The binder covers a patch of loops, strand residues and a short stretch of helix on its target, 2-amino-4-hydroxy-6-hydroxymethyldihydropteridine pyrophosphokinase from Alphaproteobacteria. This surface mixes nonpolar side chains with polar groups and exposed backbone. The binder is an 80-residue minibinder that meets it with two helices.

Target sequence: MAVSLSVYPNRAILALGSNVGNWKINFNQCLKKISNFGLITKIGNIYVSKPYGHVQQKNFHNTAIELMTNHSPLRLMRDLQLVERVLKKNKTITNGPRRIDIDIVFYNQLVFQNNQLTIPHPRAFERDFVLYPINDIDPFYSHPTKHKTIKALIEGLNEKYIEKIIKQPKDSLLIR

Starting binder: IIEDAKELIEIGQAPLKTLAKLIRDVRRLIRSGNPSGEAIQQVINGIKALIDQISTFLTLRNQLISAIKRAFGLPDDDDD

The two are predicted to dock like this:
Amino acid sequence: MAVSLSVYPNRAILALGSNVGNWKINFNQCLKKISNFGLITKIGNIYVSKPYGHVQQKNFHNTAIELMTNHSPLRLMRDLQLVERVLKKNKTITNGPRRIDIDIVFYNQLVFQNNQLTIPHPRAFERDFVLYPINDIDPFYSHPTKHKTIKALIEGLNEKYIEKIIKQPKDSLLIR
Amino acid sequence: IIEDAKELIEIGQAPLKTLAKLIRDVRRLIRSGNPSGEAIQQVINGIKALIDQISTFLTLRNQLISAIKRAFGLPDDDDD
């Protein structure tokens, strides 16, 4: 733990989503590649939601991770975009929906916006499937501009999209 | 390198904006005479955010400086 702070001084909270293929394989392949950019220290539970209606063919699976990194926000964004492309292209040319979506939600107390990246993620505090996995990681993280904890932001949500929770072992850094 | 410098400049703007807002919020507290606990807590959270933003900027600045030195084979001590 102490070595990670001297090498990886920046704390990124990433949201992960998958709605095509095997979510467990997709997330674990994603975590393996992300570990090249730092040290994954926490993983949230898996939250399942439907895109719309009763159709069960395309459930969304969401989680979050805490990544300690020495990569800057823009460099990290580019690294994560490459991971998304590699996992999308590896097997076949598929026009289908996303195998893995990776978003930077928080980077430390940073407020940053340019044409390519907005931190904090502009819609994170409106979505239970984003906030709940982050709450598993750090319920007391204070939003950089709203100055409310993740726990408090969840209490203010009006809409519920989550239908199921797949709990993960607290000490495991692999999705089971 | 040029993109890294542009990024750092943009990151450096956030503490200035946070400080400006913080000064206004503190002035508002003083003028209120009897501020709510929530208004006081927001100022405290703003101070914490400002400190973290400055720390983040300094960390990323130092990382950029180190990357430049490595790219050109410069030792850290020669810059003193």

All structures here, and all verdicts on whether binding rises, falls or holds, are computed rather than measured. Each step makes one or two swaps in the reference, the best design so far, and swaps carry forward only when the variant becomes the new reference.

## Step 1: N45S and Q53Y

Problem: On binder helix 2, N45 rests against target H147 and hydrogen-bonds to its backbone, while Q53 bonds to the backbone of target Q109. What do N45S and Q53Y do together?

Solution: Predicted binding is far weaker, and the starting design remains the reference. The variant cannot be placed reliably on the target. Serine may be too short, and tyrosine too bulky, to reproduce the backbone bonds, but their effects cannot be separated.

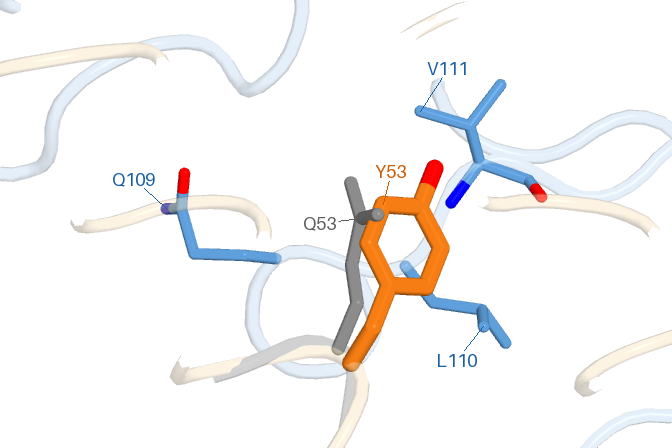
Q53Y overlaid on the earlier design's pose near target Q109, L110 and V111, with the old side chain gray, the new one orange and target residues blue. These views use one predicted model apiece and draw its polar contacts as dashes; the text goes by what most predictions agree on, which may be fewer bonds.

## Step 2: L50Y and T59I

Problem: Also on helix 2, binder L50 makes no lasting contact with the target, and T59 lies against target P9. How does the design fare with L50Y and T59I?

Solution: Computed binding goes up, and both swaps enter the reference. I59 still meets P9, Y50 finds no consistent partner, and binder Q63 loses its hydrogen bonds to target N10 and N70. Isoleucine plausibly suits the nonpolar proline ring better than threonine does, though an indirect contribution from Y50 remains possible.

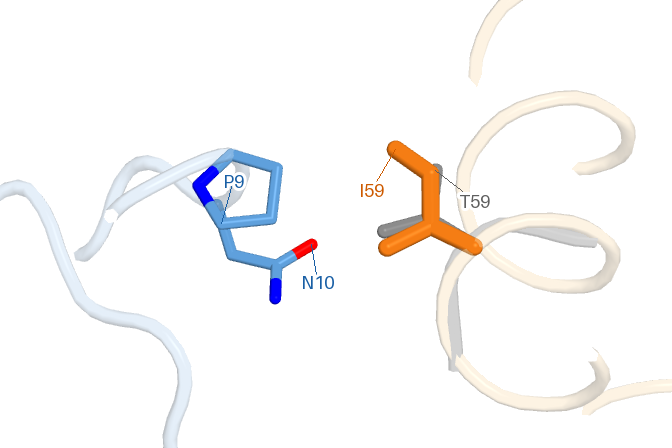
T59I beside target P9 and N10.

## Step 3: Q42M

Problem: Binder Q42, on helix 2, leans on target H147. Does it matter if Q42M replaces its amide with a nonpolar thioether?

Solution: Predicted binding is essentially unchanged, so the reference keeps Q42. Methionine only grazes target K146 and H147, which suggests that the glutamine's contact contributes little.

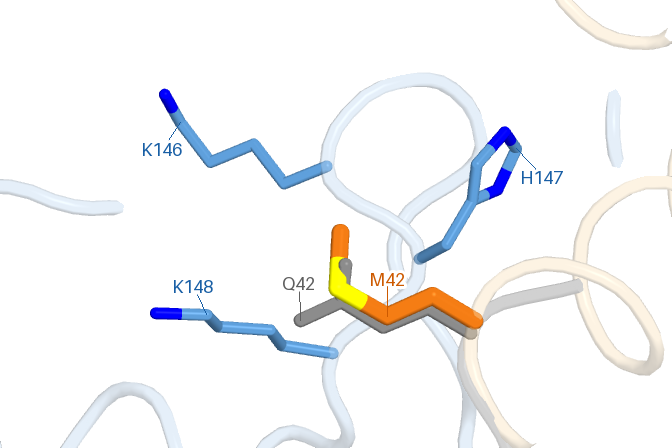
Q42M near target K146, H147 and K148.

## Step 4: E10K

Problem: On binder helix 1, E10 lies against the ring of target F112. What follows when E10K reverses its charge?

Solution: The swap is predicted to diminish binding sharply and is dropped. No dependable model of the complex emerges. The position may favor a negative charge, although contact with an uncharged phenylalanine does not explain why.

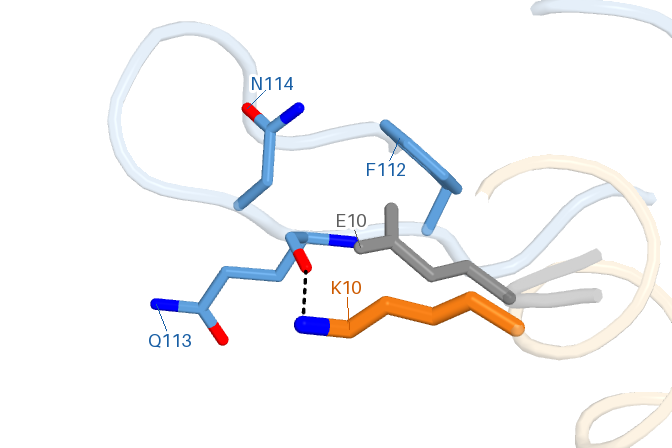
E10K beside target F112, Q113 and N114.

## Step 5: L60N

Problem: Binder L60, on helix 2, sits against target S72. How does the polar amide introduced by L60N compare?

Solution: Computed binding goes down, and L60 stays. Asparagine merely brushes target N10, S72, P73 and Y107, while binder Q63 regains its bond to the backbone of target N70. The loss of nonpolar packing probably outweighs that recovered bond.

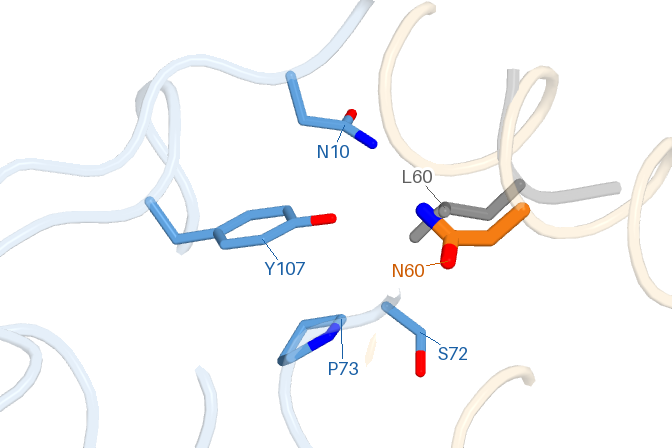
L60N among target N10, S72, P73 and Y107.

## Step 6: D52H and Q53R

Problem: Binder D52 and Q53, neighbors on helix 2, each touch target Q109 and hydrogen-bond to its backbone. What is the effect of D52H with Q53R?

Solution: Predicted binding is much weaker, and neither swap is kept. The variant has no trustworthy placement from which to read contacts. A likely cause is that both backbone bonds are disturbed at once, though the shift toward positive charge could also matter.

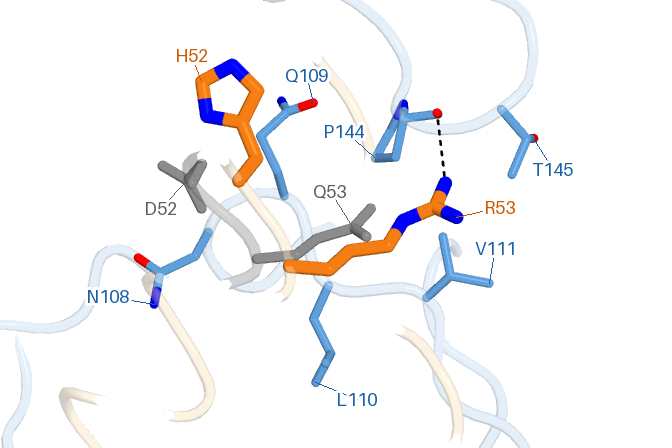
D52H and Q53R near target N108 through V111, P144 and T145.

## Step 7: N45Q and Q53Y

Problem: In the reference, binder N45 touches target S142 and H147, hydrogen-bonding to the former and to the backbone of the latter. Binder Q53 bonds to the backbone of target Q109. What comes of pairing N45Q with Q53Y?

Solution: Computed binding falls steeply, leaving the reference as it is. The binder's position becomes uncertain. Glutamine keeps the amide, but its extra carbon may put that group out of register. Tyrosine is also suspect, since it features in step 1, yet neither step tests it alone.

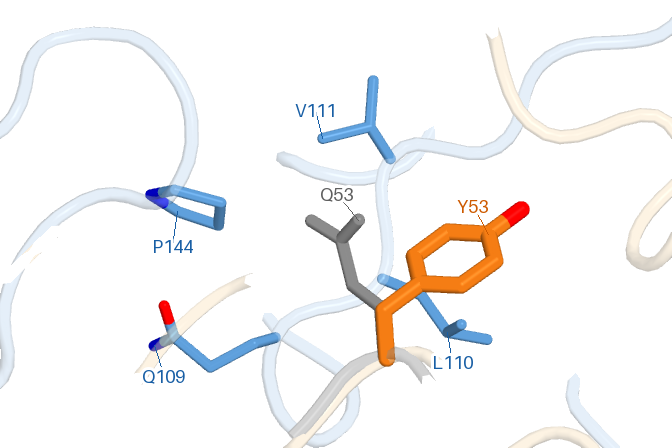
Q53Y beside target Q109, L110, V111 and P144.

## Step 8: A49Y and T56L

Problem: On helix 2, binder A49 touches target Q109, while T56 contacts target Y107 and hydrogen-bonds to N108. How do the larger side chains of A49Y and T56L fare?

Solution: The pair is predicted to diminish binding greatly and is discarded. No convincing bound arrangement is found. Tyrosine may crowd a space suited to alanine, and leucine has no hydroxyl to offer N108; either could account for the loss.

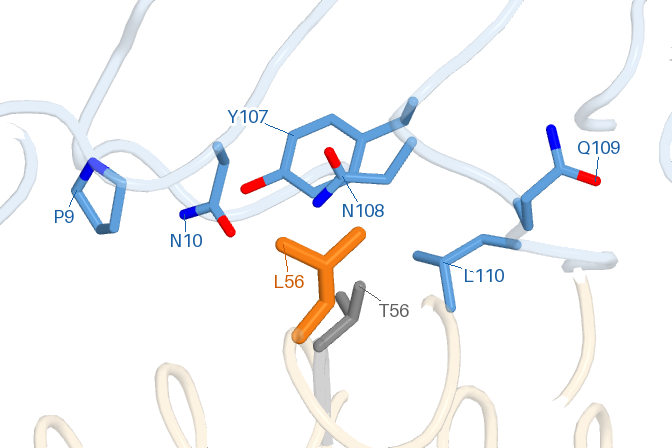
T56L overlaid on the earlier design's pose, near target P9, N10 and Y107 through L110.

## Step 9: D52F

Problem: Binder D52 contacts target Q109 and bonds to its backbone. What happens when D52F alone puts an aromatic ring there?

Solution: Predicted binding is weaker, so the reference retains D52. Phenylalanine lies against target N108 and Q109, but the hydrogen bond is gone and binder A49 loses touch with Q109. The added nonpolar surface apparently cannot make up for those losses.

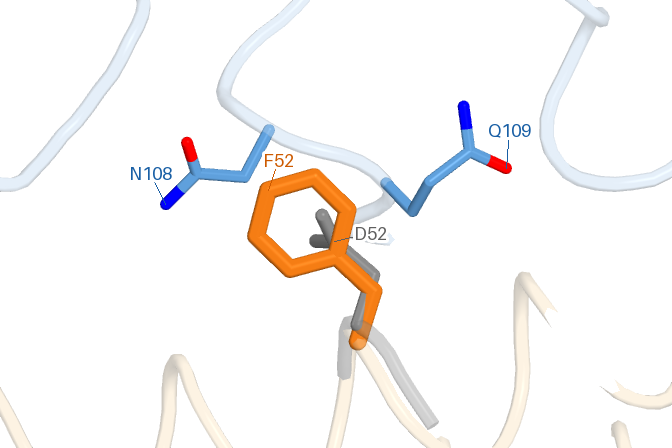
D52F next to target N108 and Q109.

## Step 10: Q53M

Problem: Binder Q53 also touches target Q109 and bonds to its backbone. What does Q53M, similar in length but lacking the amide, do?

Solution: Computed binding goes down, and Q53 stays. Methionine contacts target Q109 and V111 without forming the backbone bond. Because the new side chain still fits against the target, the missing hydrogen bond is the likeliest explanation.

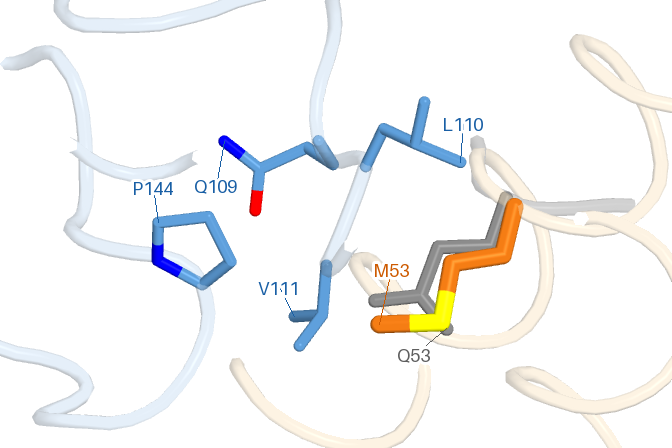
Q53M beside target Q109, L110, V111 and P144.

## Step 11: E10R

Problem: Binder E10 rests on target F112, and arginine's flat guanidinium group can stack on aromatic rings. How does E10R turn out?

Solution: Predicted binding is far weaker, and E10 is retained. The modelled complex is too uncertain to reveal any stacking. Lysine and arginine each cause a large drop on their own, which suggests that losing the acid or gaining a positive charge is costly here.

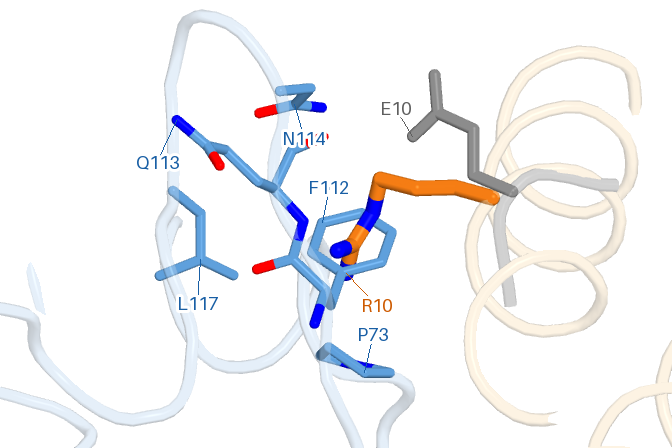
E10R overlaid on the earlier design's pose, near target P73, F112, Q113, N114 and L117.

## Step 12: E7V and A14K

Problem: On helix 1, binder E7 hydrogen-bonds to target S72 and the backbone of L74, and touches L74 and F112. Binder A14 meets target V111. What results from E7V with A14K?

Solution: Computed binding drops a long way, and both swaps are set aside. The binder has no well-defined position on the target. Valine's side chain cannot make glutamate's hydrogen bonds, and lysine may be too large beside V111, so the cause could lie at either site.

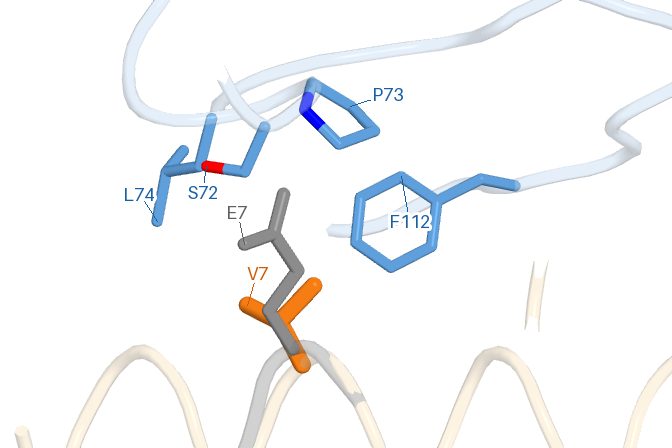
E7V near target S72, P73, L74 and F112.

## Step 13: I11L and N45E

Problem: Binder I11, on helix 1, nestles among target P73, L110 and F112. Binder N45 bonds to target S142 and the H147 backbone. What do I11L and N45E bring?

Solution: They are predicted to diminish binding severely, so the reference stands. New contacts cannot be assigned with confidence. Glutamate is longer than asparagine, charged and without its amide donor, which may break the bonds. Leucine's different branching could also disturb the nonpolar fit.

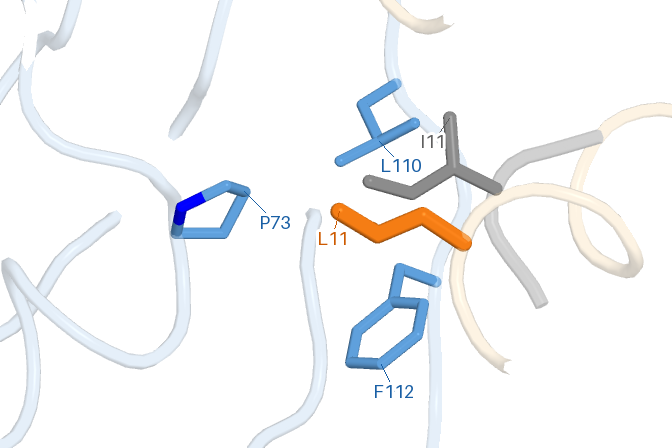
I11L among target P73, L110 and F112.

## Step 14: Q42N and I59L

Problem: Binder Q42 touches target H147, and binder I59 touches target P9. How does the design respond to two conservative swaps, Q42N and I59L?

Solution: Predicted binding is weaker, and neither swap carries forward. Both new residues keep the same partners. Elsewhere, binder Q53 gains contact with target L110, while binder N45 loses its packing against target S142. A subtle shift of helix 2 may be responsible, but the contacts give no clear explanation.

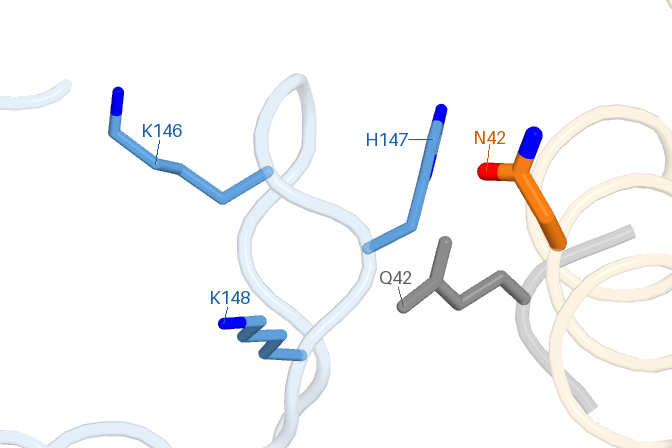
Q42N near target K146, H147 and K148.

## Step 15: L60F

Problem: Binder L60 has target S72 as its packing partner. What happens when L60F enlarges it to an aromatic ring?

Solution: The swap is predicted to boost binding and joins the reference. F60 presses against target N10, S72, P73 and Y107, though binder I11 no longer contacts P73. The ring seems to fill a space that leucine only partly occupies and asparagine scarcely engages.

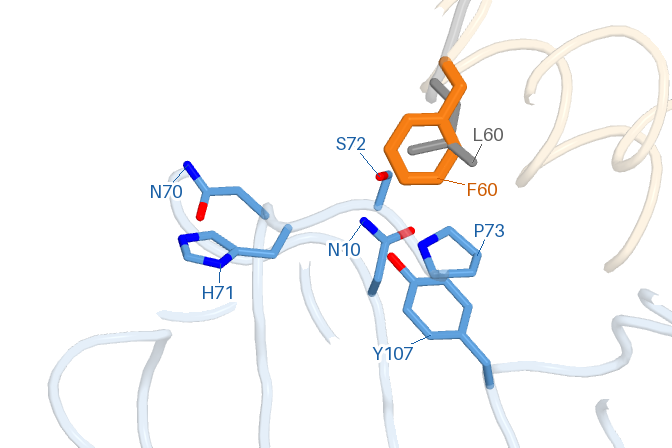
L60F among target N10, N70, H71, S72, P73 and Y107.

## Step 16: K21R and F60T

Problem: Binder K21, on helix 1, just skims target T145 and H147, while F60 meets target N10, S72, P73 and Y107. Where do K21R and F60T lead?

Solution: Computed binding goes down sharply, and the reference keeps K21 and F60. The variant yields no reliable complex. Small, polar threonine probably leaves the ring's space unfilled, in line with the other swaps at position 60, although a role for K21R cannot be excluded.

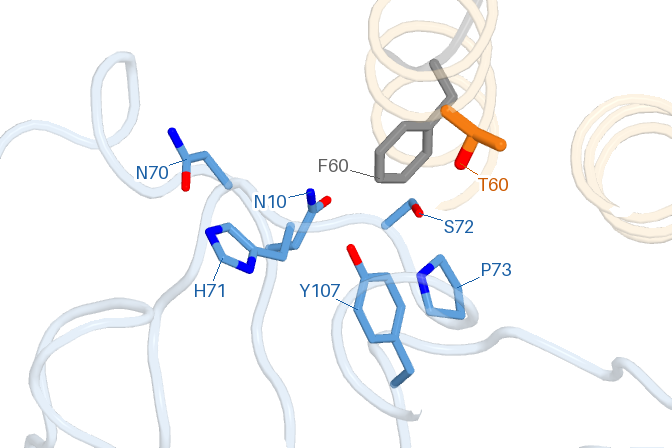
F60T among target N10, N70, H71, S72, P73 and Y107.

## Step 17: S55R and Q63R

Problem: On helix 2, binder S55 has no regular target partner, and Q63 now only brushes target N70. What is the effect of S55R with Q63R?

Solution: Predicted binding is stronger, and this variant becomes the reference. R55 hydrogen-bonds to target N108 and the backbone of P9. R63 lies against target N70 and bonds to its backbone. Arginine's length and hydrogen-bond donors probably let it reach acceptors that the shorter residues miss, but neither swap can take the credit alone.

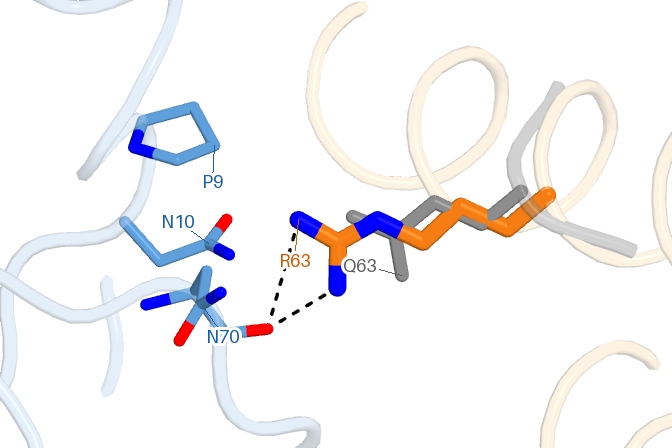
Q63R near target P9, N10 and N70.

## What this target wants

The best design overall comes from step 17 and carries L50Y, S55R, T59I, L60F and Q63R. Its predicted binding is far stronger than that of the starting design, and its interface is modelled with confidence.

Final binder: IIEDAKELIEIGQAPLKTLAKLIRDVRRLIRSGNPSGEAIQQVINGIKAYIDQIRTFLIFRNRLISAIKRAFGLPDDDDD

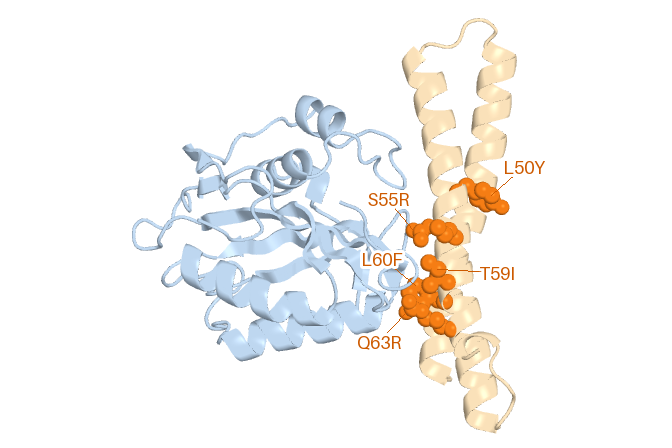
The whole final complex, with the target pale blue, the binder pale orange and the side chains that differ from the start shown as orange spheres.

Along the middle of binder helix 2, the predictions favor polar side chains that hydrogen-bond to the target's loops, especially their backbone. Binder D52 and Q53 both bond to target Q109, and a nonpolar replacement for either weakens computed binding. Binder N45 bonds to target H147 and binder T56 to target N108, though the evidence for keeping these comes only from paired swaps.

Farther along that helix, the predictions favor nonpolar packing flanked by long hydrogen-bond donors. The clearest case is the aromatic ring of binder F60 against target N10, S72, P73 and Y107. Paired swaps also support binder I59 on target P9, and binder R55 and R63 reaching target P9, N108 and N70.

On helix 1, the favored design keeps acidic E7 at target S72 and L74, acidic E10 at target F112, and nonpolar I11 at target L110 and F112. Binder E3 forms a salt bridge with target R78 in the final model, though no swap tests it.

The predictions argue against a positive charge at binder position 10, a small polar residue at 60, and trading the backbone bonds at 52 or 53 for nonpolar contact. More tentatively, they discourage changing the length of N45 or adding bulk at A14 and A49, where small binder side chains already meet the target.